Replacements in a minibinder against cytidine deaminase

The target is cytidine deaminase from Bacteroidia.

Target sequence: MNQNTEIMERIKIEIDMERCSLEELSEEERNLVQRAIDATQNSYAKYSRFYVGAAVLLNNGEVFIGANQENAAFPSGLCAERTALFSAQANRPDQPVRMLAVAARNNTGLLSAPITPCGSCRQVILEIESRYGKPIEILLYGKEGVYKIKSVKDLLPLSFEDTDMEV

Starting binder sequence: MLKAELILDKKKKIIEVKTGDRVKILYLDKSKEEIYEQLKEVKKFLEEVDPPFARIAISYLKELLADYHGDYEYFLKIFN

This is the structural model for those sequences.
């Protein structure tokens, strides 16, 4: 055992958001949020009864939608964000992703508070930011407000290893 | 702007939850049930900033707790 075992590992998540009303959003942002809301109708969510819609805006102005597709074998399901992002990447591999909007509803309607991307979705978003060298603005819709995140990088853990501390 | 920092310190066995100049500490050298009670106070602390923001921040805090403890079923289902 070397001295590195005495140096703690620290993991940091920085959460940095802006809450906006729909009227405070640009027309482009509002339109993308609306596409995400509409996409909730395409969800297959028999098991959770949470119907998630997503919309991806590409640098060329094209929009790709997604909706969660659940499966009885839970790992075989796919979230709304990844259905939209993978579709955009498969169909327009040369186009950077500019924005991602996410909305959700349950059996009583659109959620008052937004949902967040799951861990797998955050990793996919990070990979795409890296692939094109551009941050992806994330818009999380809730009836009480839209929460804007400038990049997923601020939502991913940072770790400090003993060897990092000794460099 | 709505900001929080969640800092897991494995050596001290704590998670620091920072909002501006305010800090709440969650002590991890405790039973899962004791950690749950502390998490309820952290949730209230974050809700003072913005209740939907607190929900988001808590989801990430639950992931940190699940990774630290290794009990994903317990920690990811808290407050569900």
């Amino acid at each position: 055992m070397n001295q590195n075992t005495e140096i703690m590992e620290r993991i940091k998540i920085e959460i940095d958001m802006e809450r906006c009303s729909l009227e405070e959003l640009s027309e482009e942002e509002r339109n993308l949020v609306q596409r995400a809301i509409d996409a909730t109708q395409n969800s297959y969510a028999k098991y959770s009864r949470f119907y998630v819609g997503a919309a991806v805006l590409l640098n060329n102005g094209e929009v790709f939608i997604g909706a969660n597709q659940e499966n009885a074998a839970f790992p075989s399901g796919l979230c709304a964000e990844r259905t939209a992002l993978f579709s955009a990447q498969a169909n327009r591999p040369d186009q950077p992703v500019r924005m991602l909007a996410v909305a959700a509803r349950n059996n009583t309607g659109l959620l008052s508070a937004p949902i967040t991307p799951c861990g797998s979705c955050r990793q996919v978003i990070l990979e795409i930011e890296s692939r094109y060298g551009k941050p992806i603005e994330i818009l999380l819709y809730g009836k009480e407000g839209v929460y804007k995140i400038k990049s997923v990088k601020d939502l991913l853990p940072l770790s400090f290893e003993d060897t990092d501390m000794e460099v | 702007m709505l900001k929080a920092e969640l800092i897991l310190d494995k050596k001290k066995k704590i998670i620091e939850v920072k909002t501006g100049d305010r800090v709440k500490i969650l002590y991890l050298d405790k039973s899962k049930e004791e950690i749950y009670e502390q998490l309820k106070e952290v949730k209230k602390f974050l809700e003072e900033v913005d209740p939907p923001f607190a929900r988001i921040a808590i989801s990430y805090l639950k992931e940190l707790l699940a990774d630290y403890h290794g009990d994903y079923e317990y920690f990811l289902k808290i407050f569900n």

All structures and binding outcomes here are computed predictions, not measurements.

(1) The first variant of the binder has methionine in place of Ala4, phenylalanine in place of Asp50 and isoleucine in place of Ala57. Originally, Ala4 pairs with target Ile15 through backbone hydrogen bonding, Ala57 grazes that residue, and Asp50 salt-bridges target Arg19 and hydrogen-bonds to target Tyr147. For binding, these replacements are predicted to be harmful. The binder shifts, and Phe50 rests against target Met17. Losing the polar contacts of Asp50 is a plausible cause. The starting design remains the baseline.

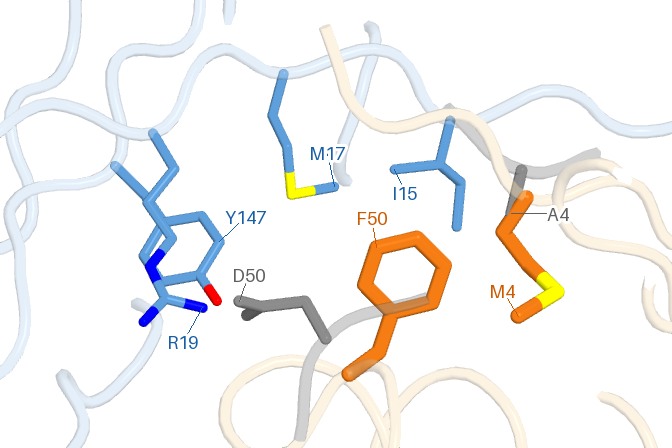
Methionine in place of Ala4 and phenylalanine in place of Asp50, with old side chains gray, new ones orange, and target Ile15, Met17, Arg19 and Tyr147 blue. These views use one predicted model apiece and draw its polar contacts as dashes; the text follows the consensus of the predictions, so the two can differ.

(2) Valine stands in place of Leu6, aspartate in place of Phe53 and lysine in place of Arg55. Leu6 contacts target Ile15, Phe53 covers target Ile15 and Met17, and Arg55 brushes target Ala113. This form is predicted to grip the target far less tightly and is discarded. No reliable bound arrangement emerges, but a charge at position 53 probably suits the hydrophobic patch poorly.

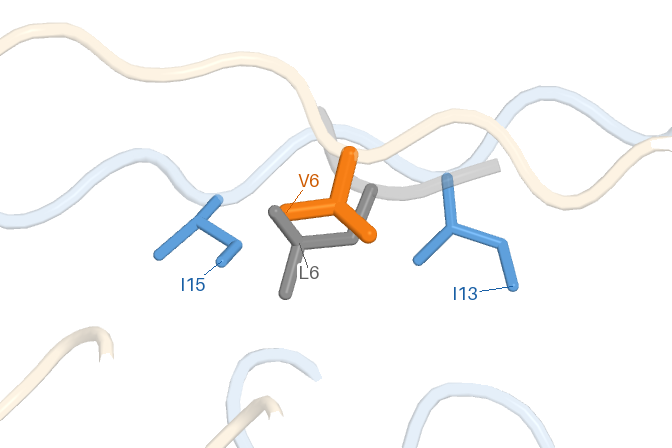
Valine in place of Leu6, with target Ile13 and Ile15.

(3) This variant carries lysine in place of Pro51, valine in place of Pro52 and tyrosine in place of Asp67. Of the old residues, only Pro52 makes steady contact, with target Ala113 and Tyr147. The replacements make predicted binding stronger, and all enter the baseline. Val52 additionally reaches target Pro114, Tyr67 meets target Ile11, and Lys51 stays free. Binder Tyr60 gains hydrogen bonds to the target backbone at Asp154 and Leu155. The interface helix may sit better, although no single replacement can be credited.

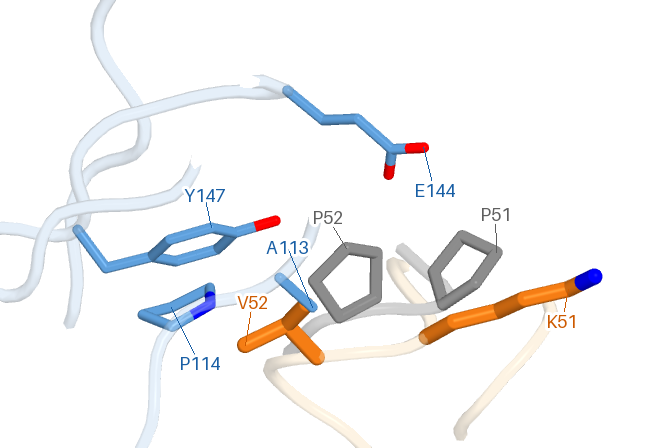
Valine in place of Pro52 and lysine in place of Pro51, with target Ala113, Pro114 and Tyr147.

(4) Valine goes in place of Ala4, and proline in place of both Val52 and Arg55. Ala4 pairs with target Ile15, Val52 touches target Ala113, Pro114 and Tyr147, and Arg55 hydrogen-bonds to the backbone of target Pro114. For binding, the combination is computed to be very harmful, so the baseline stands. Val4 keeps its pairing, but neither proline engages target Pro114, and binder Leu2 loses target Met17. Proline at position 55 may distort the helix, since it cannot donate a backbone hydrogen bond.

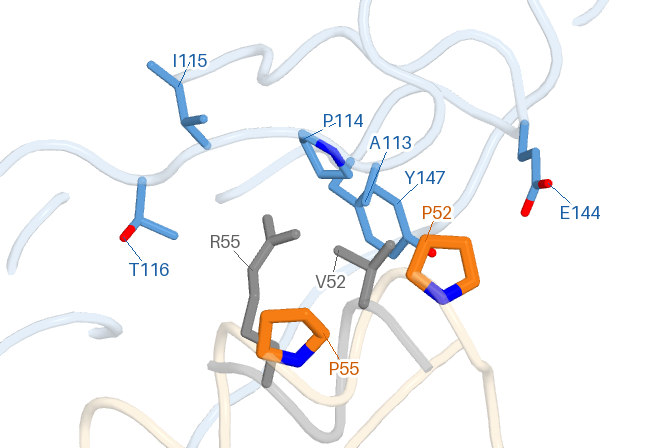
Proline in place of Val52 and Arg55, with target Ala113, Pro114, Glu144 and Tyr147.

(5) The binder takes isoleucine in place of both Lys3 and Ala4, and leucine in place of Asp9. Lys3 lies against target Asp16, Ala4 pairs with target Ile15, and Asp9 salt-bridges target Arg10. This form is expected to hold the target less tightly and is dropped. Ile3 turns to target Glu14, Leu9 cannot form the salt bridge, and binder Leu2 loses its packing against target Met17 and Tyr147. Extra bulk at position 4 may displace the start of the strand.

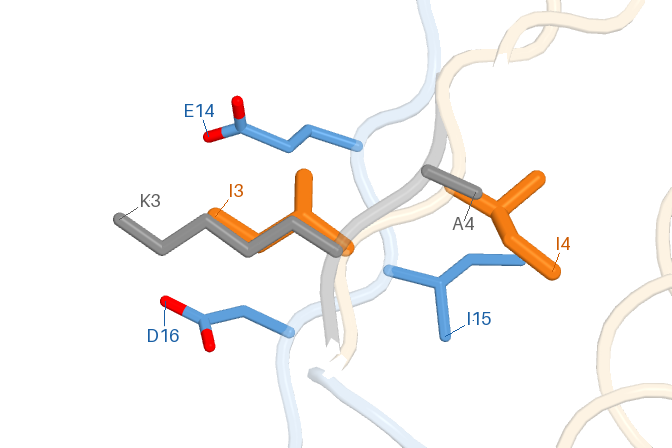
Isoleucine in place of Ala4 and Lys3, with target Glu14, Ile15 and Asp16.

(6) The replacements are glutamine in place of Leu2, lysine in place of Leu8 and histidine in place of Tyr60. Leu2 touches target Met17 and Tyr147, Leu8 touches target Ile11, and Tyr60 lies against target Ile13 and Ile15 while hydrogen-bonding to the target backbone from Asp154 to Leu156. Together they make modelled binding much weaker, and none is kept. The binder cannot be placed with confidence; exchanging hydrophobic surface for polar groups is a possible reason.

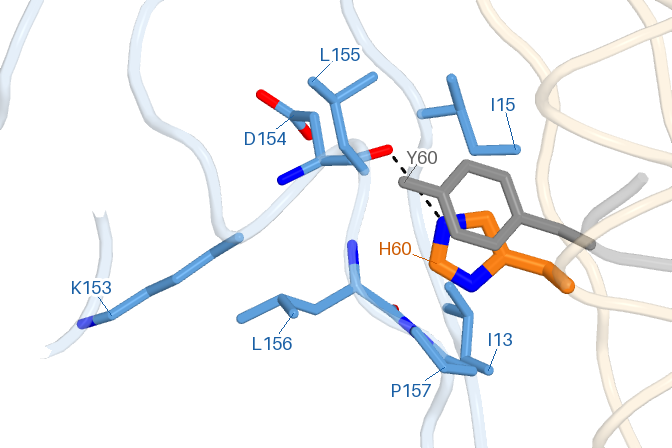
Histidine in place of Tyr60, with target Ile13, Ile15 and Lys153 through Pro157.

(7) Alanine stands in place of Thr19, lysine in place of Arg55 and arginine in place of Tyr60. Thr19 has no lasting contact, while Arg55 bonds to the target backbone at Pro114 and Tyr60 does so from Asp154 to Leu156. For binding, the set is predicted to be essentially inconsequential, leaving the baseline unchanged. Lys55 disengages, while Arg60 packs against target Ile13 and hydrogen-bonds to the backbone of target Lys153, Asp154 and Leu156. Arginine's long stem and hydrogen-bonding tip apparently do much of what tyrosine does.

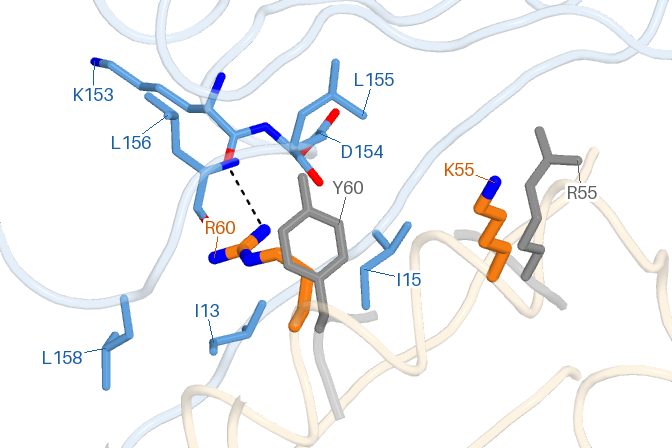
Arginine in place of Tyr60 and lysine in place of Arg55, with target Ile13, Ile15 and Lys153 through Leu156.

(8) This variant has tyrosine in place of Leu2, tryptophan in place of Leu6 and valine in place of Glu63. Leu2 contacts target Met17 and Tyr147, Leu6 contacts target Ile15, and Glu63 salt-bridges target Arg122. This form is computed to grip far less tightly and is set aside. Both aromatic residues retain the old contacts, and Trp6 adds target Ile13. Val63 touches target Pro157 and Phe160 but forms no salt bridge. Crowding or the lost charge may matter, though the contacts do not explain so large a decline.

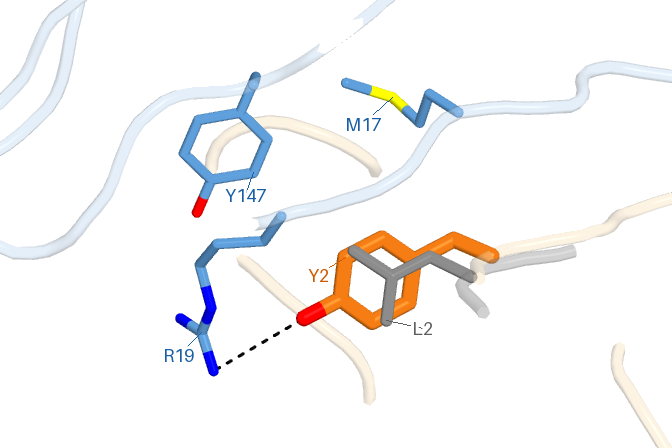
Tyrosine in place of Leu2, with target Met17, Arg19 and Tyr147.

(9) Glutamate goes in place of Leu2, arginine in place of Glu5 and valine in place of Leu6. Leu2 pairs with target Met17 and touches target Tyr147, Glu5 salt-bridges target Lys12, and Leu6 meets target Ile15. These replacements make predicted binding much weaker, and the baseline holds. Glu2 loses the backbone pairing, Arg5 sits near the like charge of target Lys12, and Val6 falls short of target Ile15. Each probably loosens the strand.

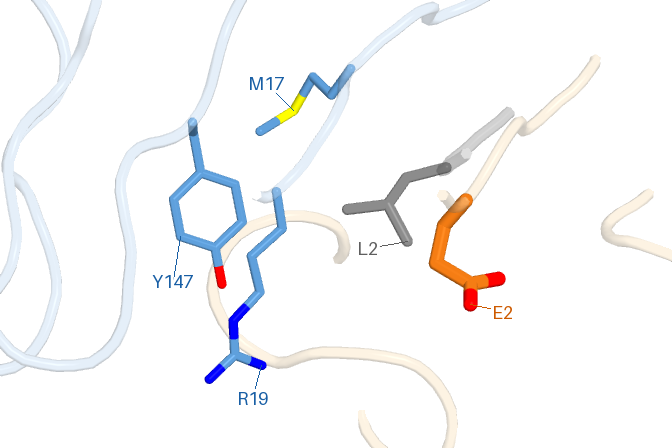
Glutamate in place of Leu2, with target Met17, Arg19 and Tyr147.

(10) The binder carries isoleucine in place of Leu6, arginine in place of Tyr60 and aspartate in place of Glu63. Leu6 touches target Ile15, Tyr60 spans target Ile13, Ile15 and Asp154 through Leu156, and Glu63 engages target Arg122 and Pro157. For binding, the combination is predicted to be beneficial, and it becomes the baseline. Arg60 preserves the packing and bonds to the backbone of target Lys153, Asp154 and Leu156, although Ile6 loses target Ile15 and Asp63 loses the salt bridge. Arg60 accompanies no gain in variant 7, so the benefit may depend on the other replacements.

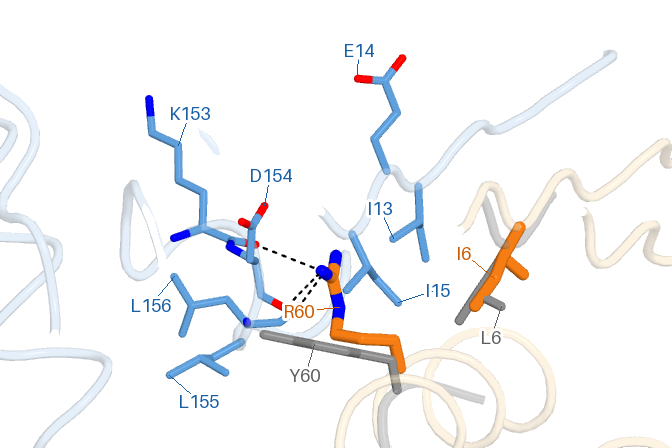
Arginine in place of Tyr60 and isoleucine in place of Leu6, with target Ile13, Ile15 and Lys153 through Leu156.

(11) Arginine stands in place of binder Lys12, tyrosine in place of Lys18 and valine in place of Ala57. Neither lysine steadily touches the target, and Ala57 only grazes target Ile15. This form is expected to grip about as tightly and is not adopted. Val57 packs against target Ile15, while binder Ile7 loses target Lys12, and these small changes may cancel.

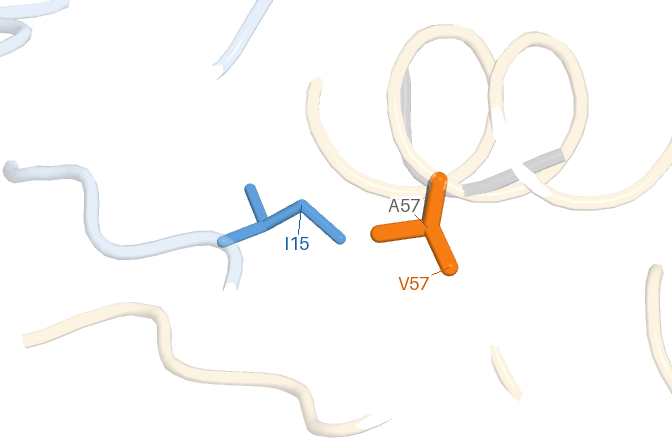
Valine in place of Ala57, with target Ile15.

(12) The replacements are glycine in place of Met1, valine in place of Ala57 and glutamate in place of Ser59. Met1 rests on target Glu18, while Ala57 and Ser59 just reach target Ile15 and Arg122, respectively. The set makes computed binding stronger and is carried forward. Gly1 brushes target Met17, Val57 packs against target Ile15, and Glu59 salt-bridges target Arg122. Since Val57 brings no evident gain in variant 11, the new charge pair is a likely contributor, though it is not tested alone.

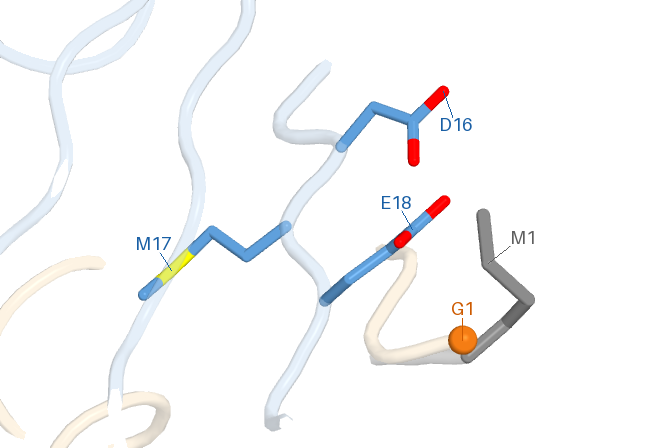
Glycine in place of Met1, with target Asp16, Met17 and Glu18.

(13) This variant has arginine in place of Lys24, lysine in place of Arg55 and threonine in place of Leu61. Only Arg55 has a steady partner, the backbone of target Pro114. For binding, the changes are modelled as largely inconsequential, and the baseline stays. None of the new residues holds a target contact, suggesting that the Arg55 hydrogen bond is dispensable.

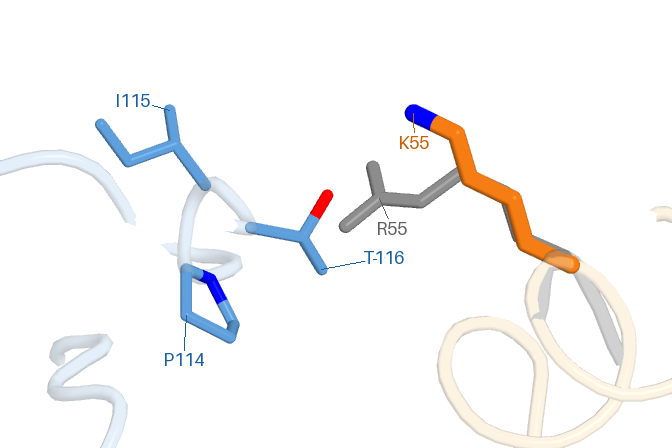
Lysine in place of Arg55, with target Pro114, Ile115 and Thr116.

(14) Leucine goes in place of Ile6, alanine in place of Val57 and tyrosine in place of Arg60. Ile6 pairs with target Ile13, Val57 touches target Ile15, and Arg60 contacts both, along with target Leu155 and Leu156. This form is predicted to hold the target less tightly and is not retained. Leu6 regains target Ile15, but Ala57 hardly reaches it, and Tyr60 lacks the contacts with target Leu155 and Leu156. Target Arg122 switches from binder Glu59 to Asp63. Poorer seating of the helix is a likely explanation.

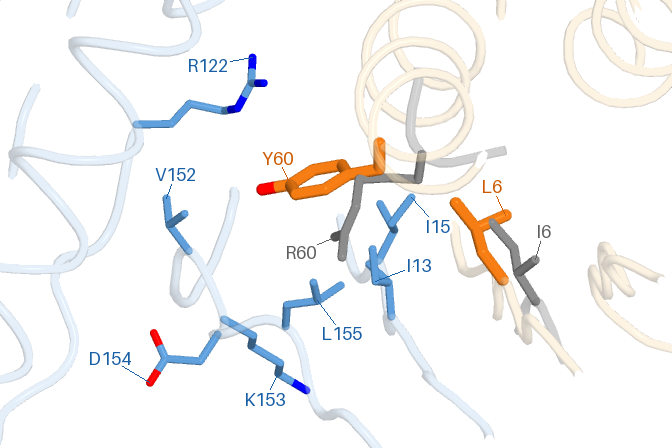
Tyrosine in place of Arg60 and leucine in place of Ile6, with target Ile13, Ile15, Arg122 and Leu155.

(15) The binder takes arginine in place of Lys11, glutamate in place of Arg22 and tyrosine in place of Phe75. Lys11 lies against target Glu9, and the others have no persistent contact. The replacements make predicted binding little different and are not kept. Arg11 only skims target Glu9, while Glu22 and Tyr75 remain unengaged, so these positions appear peripheral.

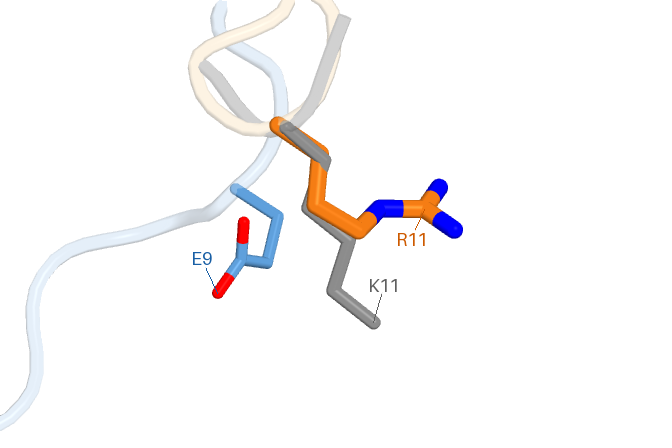
Arginine in place of Lys11, with target Glu9.

(16) Methionine stands in place of Lys11, lysine in place of Arg55 and histidine in place of Tyr67. Lys11 touches target Glu9, Arg55 bonds to target Pro114, and Tyr67 covers target Ile11 and Leu158. For binding, the set is expected to be of little consequence, and the baseline is unchanged. All these contacts lapse, with Lys55 merely brushing target Thr116, which suggests that they contribute little.

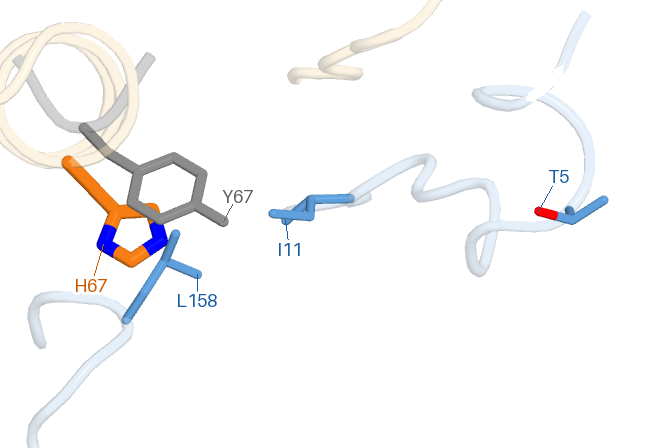
Histidine in place of Tyr67, with target Thr5, Ile11 and Leu158.

(17) This variant carries glycine in place of Lys3, glutamate in place of Ala4 and isoleucine in place of Leu8. Lys3 contacts target Asp16, Ala4 pairs with target Ile15, and Leu8 both pairs with and packs against target Ile11. This form is computed to grip far less tightly and is discarded. Backbone pairing persists, but Gly3 loses target Asp16, Ile8 turns to target Phe160, and binder Tyr67 leaves target Ile11. Flexible glycine and a charge near target Ile15 may both destabilize the strand.

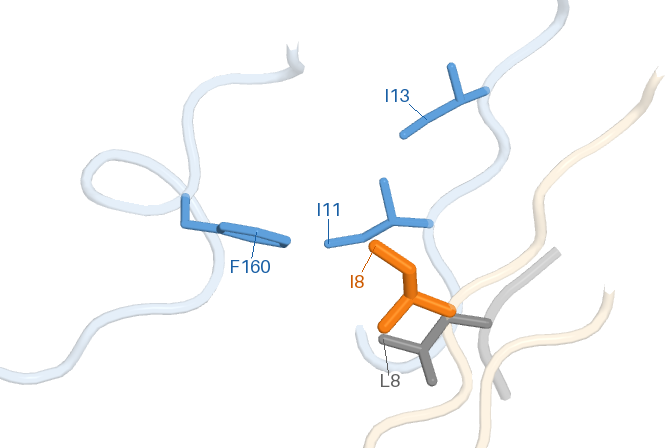
Isoleucine in place of Leu8, with target Ile11, Ile13 and Phe160.

(18) Lysine goes in place of Leu2, serine in place of Ala4 and alanine in place of Asp50. Leu2 touches target Met17 and Tyr147, Ala4 pairs with target Ile15, and Asp50 engages target Arg19 and Tyr147. The replacements make modelled binding much weaker, and the baseline stands. Lys2 and Ser4 offer only backbone pairing, Ala50 scarcely reaches target Tyr147, and binder Glu59 loses its salt bridge. The loss of packing and polar contacts around target Tyr147 probably contributes.

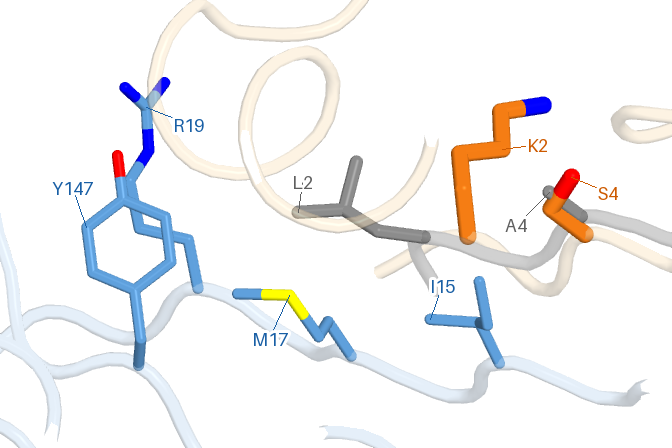
Lysine in place of Leu2 and serine in place of Ala4, with target Ile15, Met17, Arg19 and Tyr147.

The best design is variant 12, which also carries the replacements from variants 3 and 10. It is predicted to bind far better than the starting design, with a confidently modelled interface.

Final binder sequence: GLKAEIILDKKKKIIEVKTGDRVKILYLDKSKEEIYEQLKEVKKFLEEVDKVFARIVIERLKDLLAYYHGDYEYFLKIFN

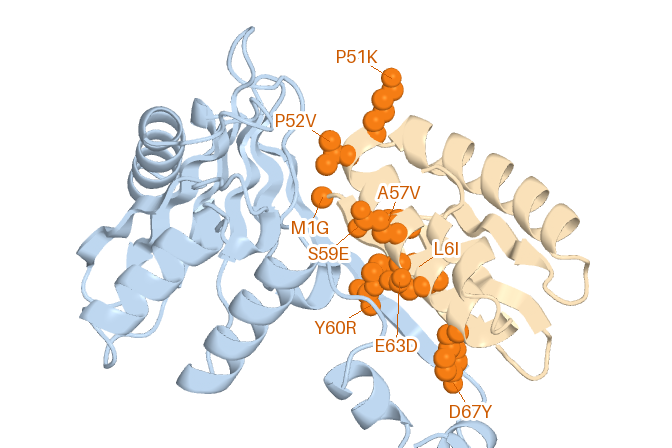
The final complex, with the target pale blue, the binder pale orange and side chains that differ from the start as orange spheres.

The predictions favor a binder strand that pairs with the target backbone from Glu9 to Met17, beside a helix that covers the neighboring hydrophobic surface. Because replacements come in groups, individual preferences are inferences. On the strand, the favored residues are Leu2 against target Met17 and Tyr147, a small Ala4, an acidic Glu5 facing target Lys12, isoleucine or leucine at position 6, and Leu8 against target Ile11.

In and just before the helix, the predictions favor Asp50 for target Arg19 and Tyr147, hydrophobic side chains at positions 52, 53, 56, 57 and 64, Glu59 for target Arg122, and Arg60 reaching across target Ile13 and Ile15 to the backbone of target Leu156. Binder positions 11 and 67 appear tolerant, as does position 55 toward lysine. The predictions disfavor variants with polar or charged residues at position 2, anything tried other than alanine at 4, valine or tryptophan at 6, loss of the acid at 50, aspartate at 53 or proline at 55.